Nanobody mutations against a Muldoonvirus phage protein

The site on this Muldoonvirus phage protein was a mostly helical surface where aromatic and aliphatic side chains lay among charged ones. A nanobody had to cover the greasy parts without leaving charges buried and unpaired. All structures and binding changes described here were predicted by computation, and none was observed experimentally.

Target sequence: MEILEGIKLRNKTRAELEVHLKEIHRECAARWVDLKDGNFSSVSYAQYQKLKKYHELVKSVLTHKEHTGQR

Starting nanobody sequence: QVQLQESGGGLVQPGGSLRLSCAASGFPVSFVTMGWFRQAPGKEREFVAASYSFDDTTNYADSVKGRFTISTDNAKNTVYLQMNSLNSGDTAVYYCAAGPPRRDVGVRPSEYDYWGQGTQVTVSS

Residues were numbered sequentially along each chain, without an antibody numbering scheme. Each mutant was compared with the template, the best design up to that point.

The first mutant combined T57→D in CDR2 with R103→G in CDR3. The starting nanobody had no reliable pose, so neither old residue had assignable contacts. The pair tended to leave predicted binding alone. The pose remained uncertain, and both mutations were dropped.

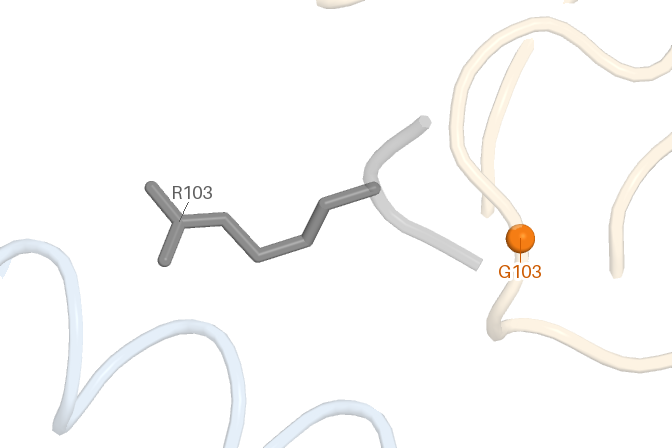
R103→G with the old binder laid onto the new pose, the old side chain gray and the new orange; target residues, blue in close-ups, were too distant to draw. Each close-up shows one of several predicted models, with close polar atoms joined by dashes; some don't hold up in repeat predictions, and the text doesn't count them.

Y52→N replaced a CDR2 tyrosine whose partners were likewise unknown. This variant kept its predicted affinity. The smaller amide brought no settled pose either, and the template stayed as it was.

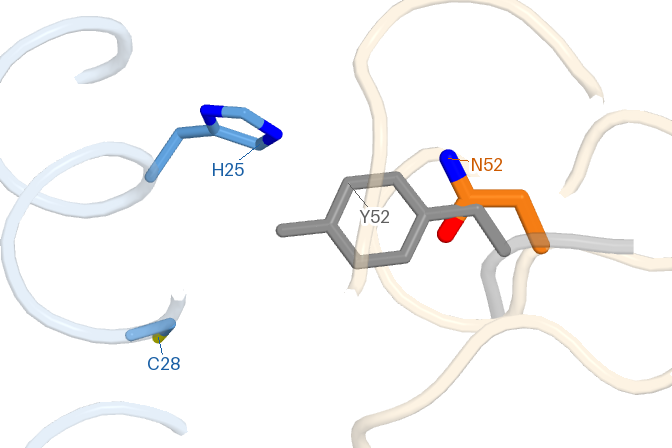
Y52→N, with target H25 and C28.

V32→P + D55→E changed CDR1 and CDR2 of the same unplaced nanobody. The modelled grip on the target tightened greatly, and this mutant became the template. A credible pose appeared, with binder P32 against target W32 and binder E55 only grazing target H55 and K59. Proline restricts a loop and stacks well on aromatic rings, which may have helped, but neither mutation was tried alone.

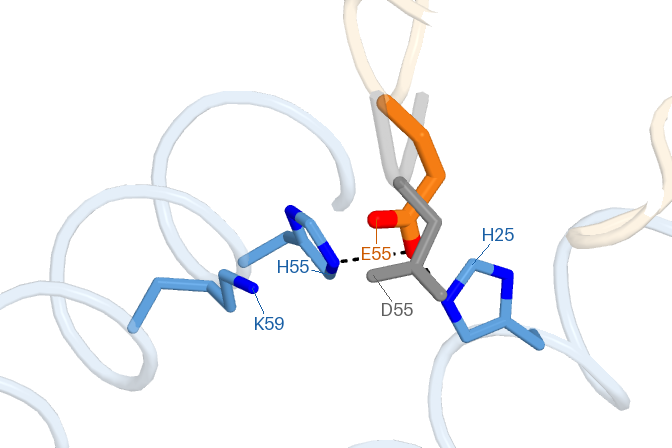
D55→E, with target H25, H55 and K59.

R102→Y replaced a CDR3 arginine that had no consistent contact with the target. Carrying it, the binder was expected to attach more firmly, and the mutation was carried forward. Y102 rested on target A29, and binder F31 gained target L35, although binder R103 left target H25. A ring probably covered the alanine's small nonpolar surface better than a flexible, charged chain could.

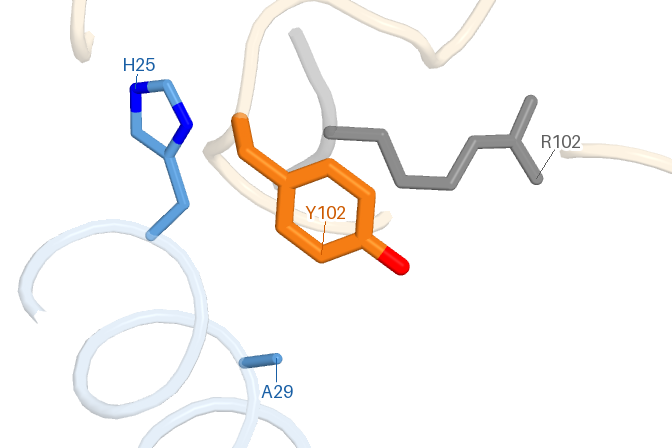
R102→Y, with target H25 and A29.

G26→M + D56→Y altered a CDR1 glycine that skimmed target L35 and F40, and a CDR2 aspartate that formed a salt bridge with target K52 while lying near the like-charged target E56. The predicted binding outlook was negative, so the pair was discarded. M26 stayed peripheral, while Y56 lay against K52 and E56 and hydrogen-bonded to the latter. Binder F31 lost target L35 and Y45. That loss, or the missing salt bridge, may have outweighed the relief of charge repulsion.

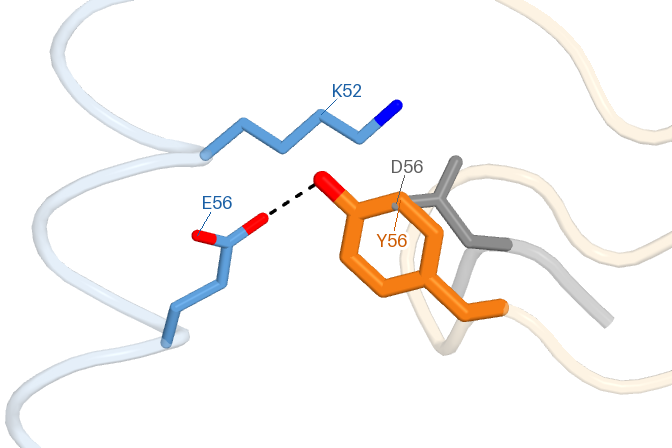
D56→Y, with target K52 and E56.

G26→Y changed only that glycine at the fringe of target L35 and F40. Carrying it, the nanobody was predicted to be no different a binder from the template, which was retained. Tyrosine made scarcely any contact either, suggesting that bulk here had little to reach.

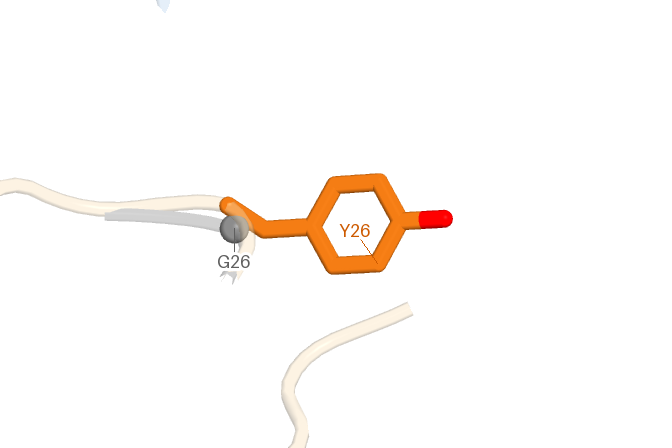
G26→Y, with no target residue near enough to draw.

Y114→H replaced a CDR3 tyrosine lying against target W32 and K36. The mutation tended to worsen predicted binding sharply and was rejected. Histidine held on to W32 but lost K36. Its smaller, more polar ring was probably a poorer cover for this patch, though the contact change was modest for so large an effect.

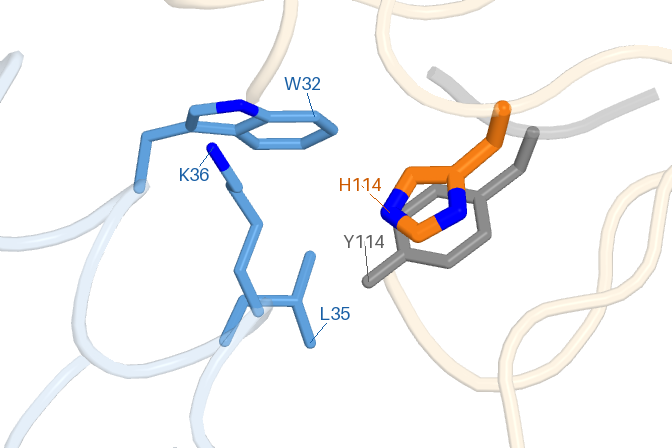
Y114→H, with target W32, L35 and K36.

D56→Y + D113→T removed two binder aspartates. D56 paired with target K52, while D113 in CDR3 leaned on target W32 and K36, hydrogen-bonding to the first and forming a salt bridge with the second. The variant lost predicted affinity and was set aside. Y56 again met target K52 and E56, T113 only brushed its partners, and binder Y114 gained target L35. Losing both salt bridges was a plausible cause. Both mutants containing Y56 had fared worse, but each carried a second mutation that could share the blame.

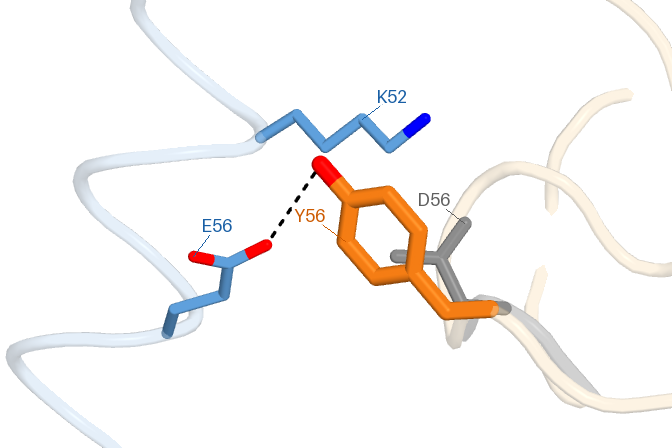
D56→Y, with target K52 and E56.

F31→W + P32→T changed neighbors in CDR1. Binder F31 nestled among target R31, W32, L35, F40, Y45 and Y48, and binder P32 sat on W32. The modelled grip loosened greatly, and the template stood. T32 still touched target W32, but W31 reached only target Y48 and K52. Binder F27 left target L35, binder S30 lost its hydrogen bond to target Y45, and binder D56 lost its salt bridge. Tryptophan may have been too large for the pocket, although removing proline could also have unsettled the loop.

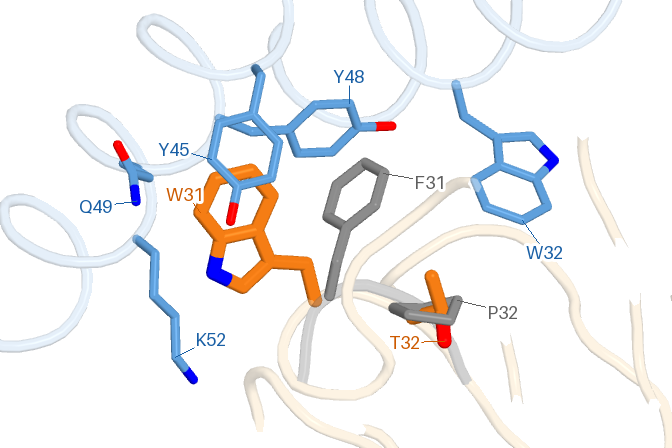
F31→W + P32→T, the old binder laid onto the new pose, with target W32, Y45, Y48, Q49 and K52.

F54→P + P100→M altered CDR2 and CDR3. Binder F54 contacted target H25, C28, Y48, K52 and H55, with a backbone hydrogen bond to Y48, and binder P100 lay on target W32. Carrying both mutations, the binder was expected to attach less firmly, so neither was kept. P54 retained only K52 and H55, while M100 added target A29 and binder E55 settled against target H55. Binder F31 lost target Y45, and binder S53 lost its backbone hydrogen bond with target K52. Proline lacks an amide hydrogen and constrains the backbone, so it may have disrupted the bonding along CDR2.

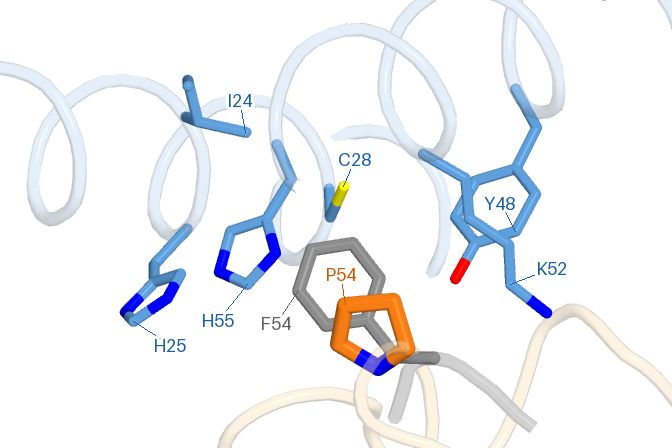
F54→P, with target I24, H25, C28, Y48, K52 and H55.

P100→L changed only the binder proline resting on target W32. The predicted binding outlook was neutral, and proline was retained. Leucine reached target A29 as well as W32, and binder Y114 gained target L35, without evident benefit. This tolerance pointed toward F54→P as the liability in the previous mutant, though leucine was an imperfect stand-in for methionine.

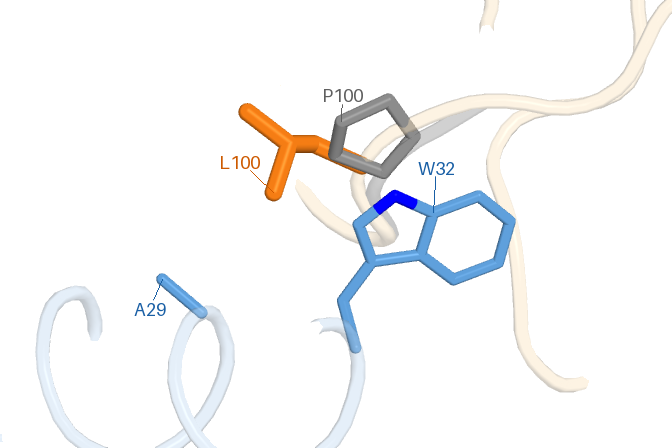
P100→L, with target A29 and W32.

F54→L replaced the binder ring that spanned target H25, C28, Y48, K52 and H55. Carrying it, the nanobody was predicted to be a stronger binder than the template, and it took over that role. Leucine kept C28, K52, H55 and the backbone hydrogen bond to Y48, while giving up its packing against H25 and Y48. Binder Y114 gained target L35. A compact hydrophobic side chain perhaps fitted more comfortably, but the contacts alone did not explain the gain.

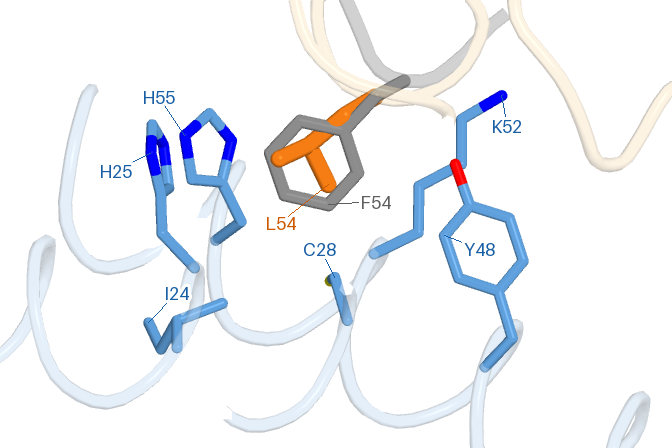
F54→L, with target I24, H25, C28, Y48, K52 and H55.

S30→D + D113→E changed the binder serine hydrogen-bonded to target Y45 and the aspartate bonded to target W32 and K36. The pair tended to leave predicted binding unchanged and was not adopted. D30 preserved the hydrogen bond and also pressed against Y45. E113 still lay on W32 and K36, but without the hydrogen bond or salt bridge, and binder Y114 lost K36. Either these interactions were individually dispensable or D30 compensated for them.

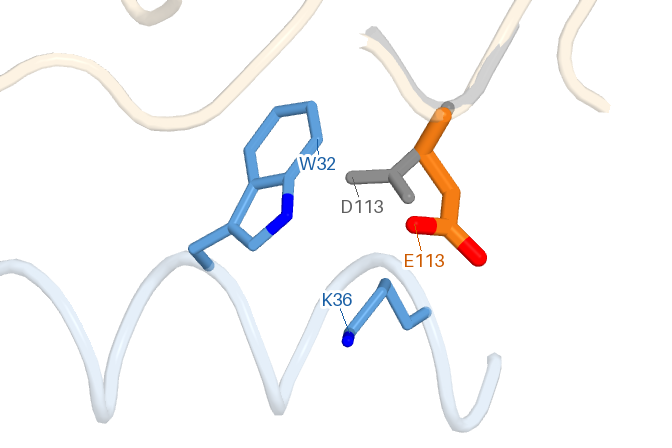
D113→E, with target W32 and K36.

F31→H altered only the binder phenylalanine enclosed by target R31, W32, L35, F40, Y45 and Y48. The variant lost a great deal of predicted affinity and was discarded. Histidine kept W32, Y45 and Y48 but lost the rest. Binder D113 stopped packing against target W32, while binder Y114 gained a hydrogen bond to the backbone of target K36. A smaller, polar ring probably filled this largely hydrophobic pocket poorly and was costly to strip of water.

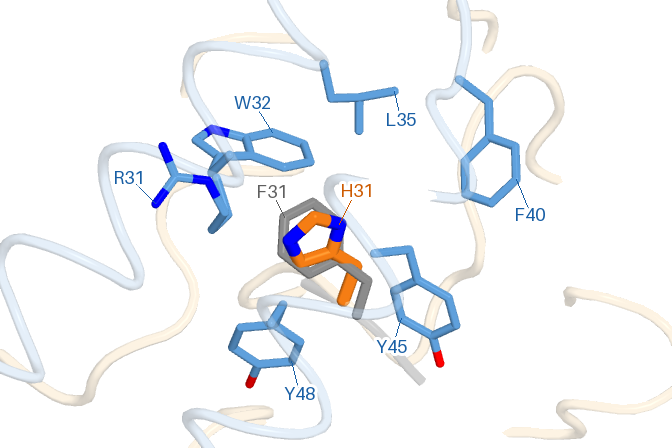
F31→H, with target R31, W32, L35, F40, Y45 and Y48.

L54→E put a charge in place of the binder leucine that touched target C28, K52 and H55 and hydrogen-bonded through its backbone to target Y48. The modelled grip loosened markedly, and leucine stayed. Glutamate hardly reached K52, despite their opposite charges. Binder F31 lost target Y45 and binder Y102 lost target A29, while binder P101 picked up target C28. The position seemed to need nonpolar packing more than a partner for the lysine.

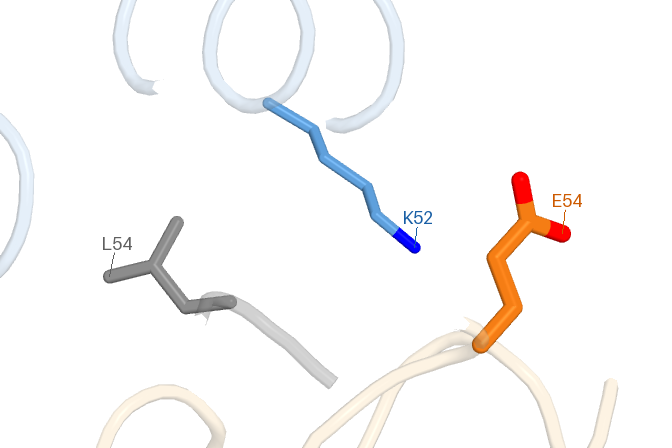
L54→E, the old binder laid onto the new pose, with target K52.

F31→L placed an aliphatic side chain where the binder's phenyl ring met target R31, W32, L35, F40, Y45 and Y48. Carrying it, the binder was expected to attach far less firmly, and the mutation was dropped. Leucine lost L35 and Y45 and gained target C28. Binder P101 reached target A29, and the backbones of binder S30 and L31 hydrogen-bonded to target Y48. However, S30 lost its bond to Y45, and binder S53 lost its bonds to target Y48 and K52. Hydrophobicity alone appeared insufficient, and the pocket probably needed the size and flat shape of phenylalanine.

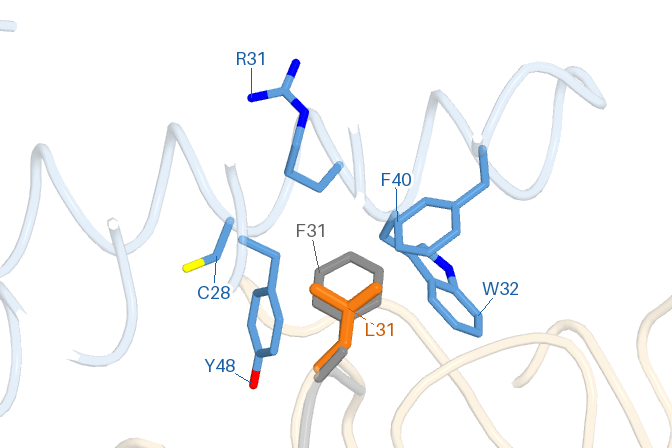
F31→L, the old binder laid onto the new pose, with target C28, R31, W32, F40 and Y48.

A98→D replaced a CDR3 alanine that lay just within reach of target W32. The predicted binding outlook was strongly negative, and alanine was kept. The mutant had no reliable pose, so its contacts could not be read. A carboxylate at the base of the loop may have been buried without a partner or have disturbed the loop's shape.

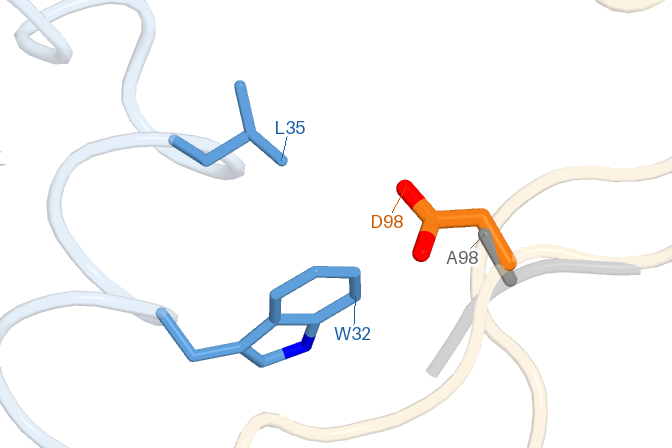
A98→D, the variant laid onto the template's pose, with target W32 and L35.

The best design overall carried V32→P + D55→E + R102→Y + F54→L. It was predicted to bind far better than the starting nanobody, with a confidently modelled interface.

Final nanobody sequence: QVQLQESGGGLVQPGGSLRLSCAASGFPVSFPTMGWFRQAPGKEREFVAASYSLEDTTNYADSVKGRFTISTDNAKNTVYLQMNSLNSGDTAVYYCAAGPPYRDVGVRPSEYDYWGQGTQVTVSS

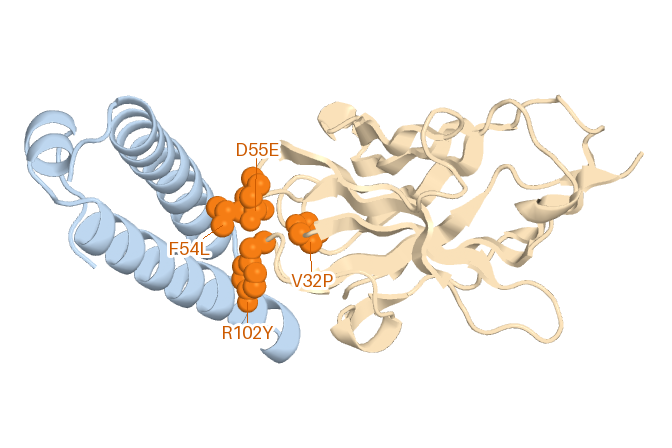
The final complex, with the target pale blue, the binder pale orange and the side chains that differ from the start as orange spheres.

The predictions favored a binder that covered the target's aromatic patch with well-fitted nonpolar side chains. Binder F31 filled the pocket between target R31, W32, L35, F40, Y45 and Y48, while binder P32, P100, P101 and Y114 surrounded target W32. Proline at binder position 32 was favored together with E55, their contributions unseparated. Position 54 did best with leucine against target C28, K52 and H55, position 102 with tyrosine over target H25, C28 and A29, and position 114 with tyrosine over target W32, L35 and K36. Around this core, binder S30 and S53 hydrogen-bonded to target Y45 and Y48, and binder D56 and D113 paired with target K52 and K36, though none of these polar contacts was shown to be essential.

The predictions argued against histidine or leucine at binder position 31, histidine at 114, and acidic residues at 54 or 98. Tryptophan at 31, proline at 54 and tyrosine at 56 were also suspect, on evidence from double mutants only. Extra bulk at 26 or 100 brought no predicted gain.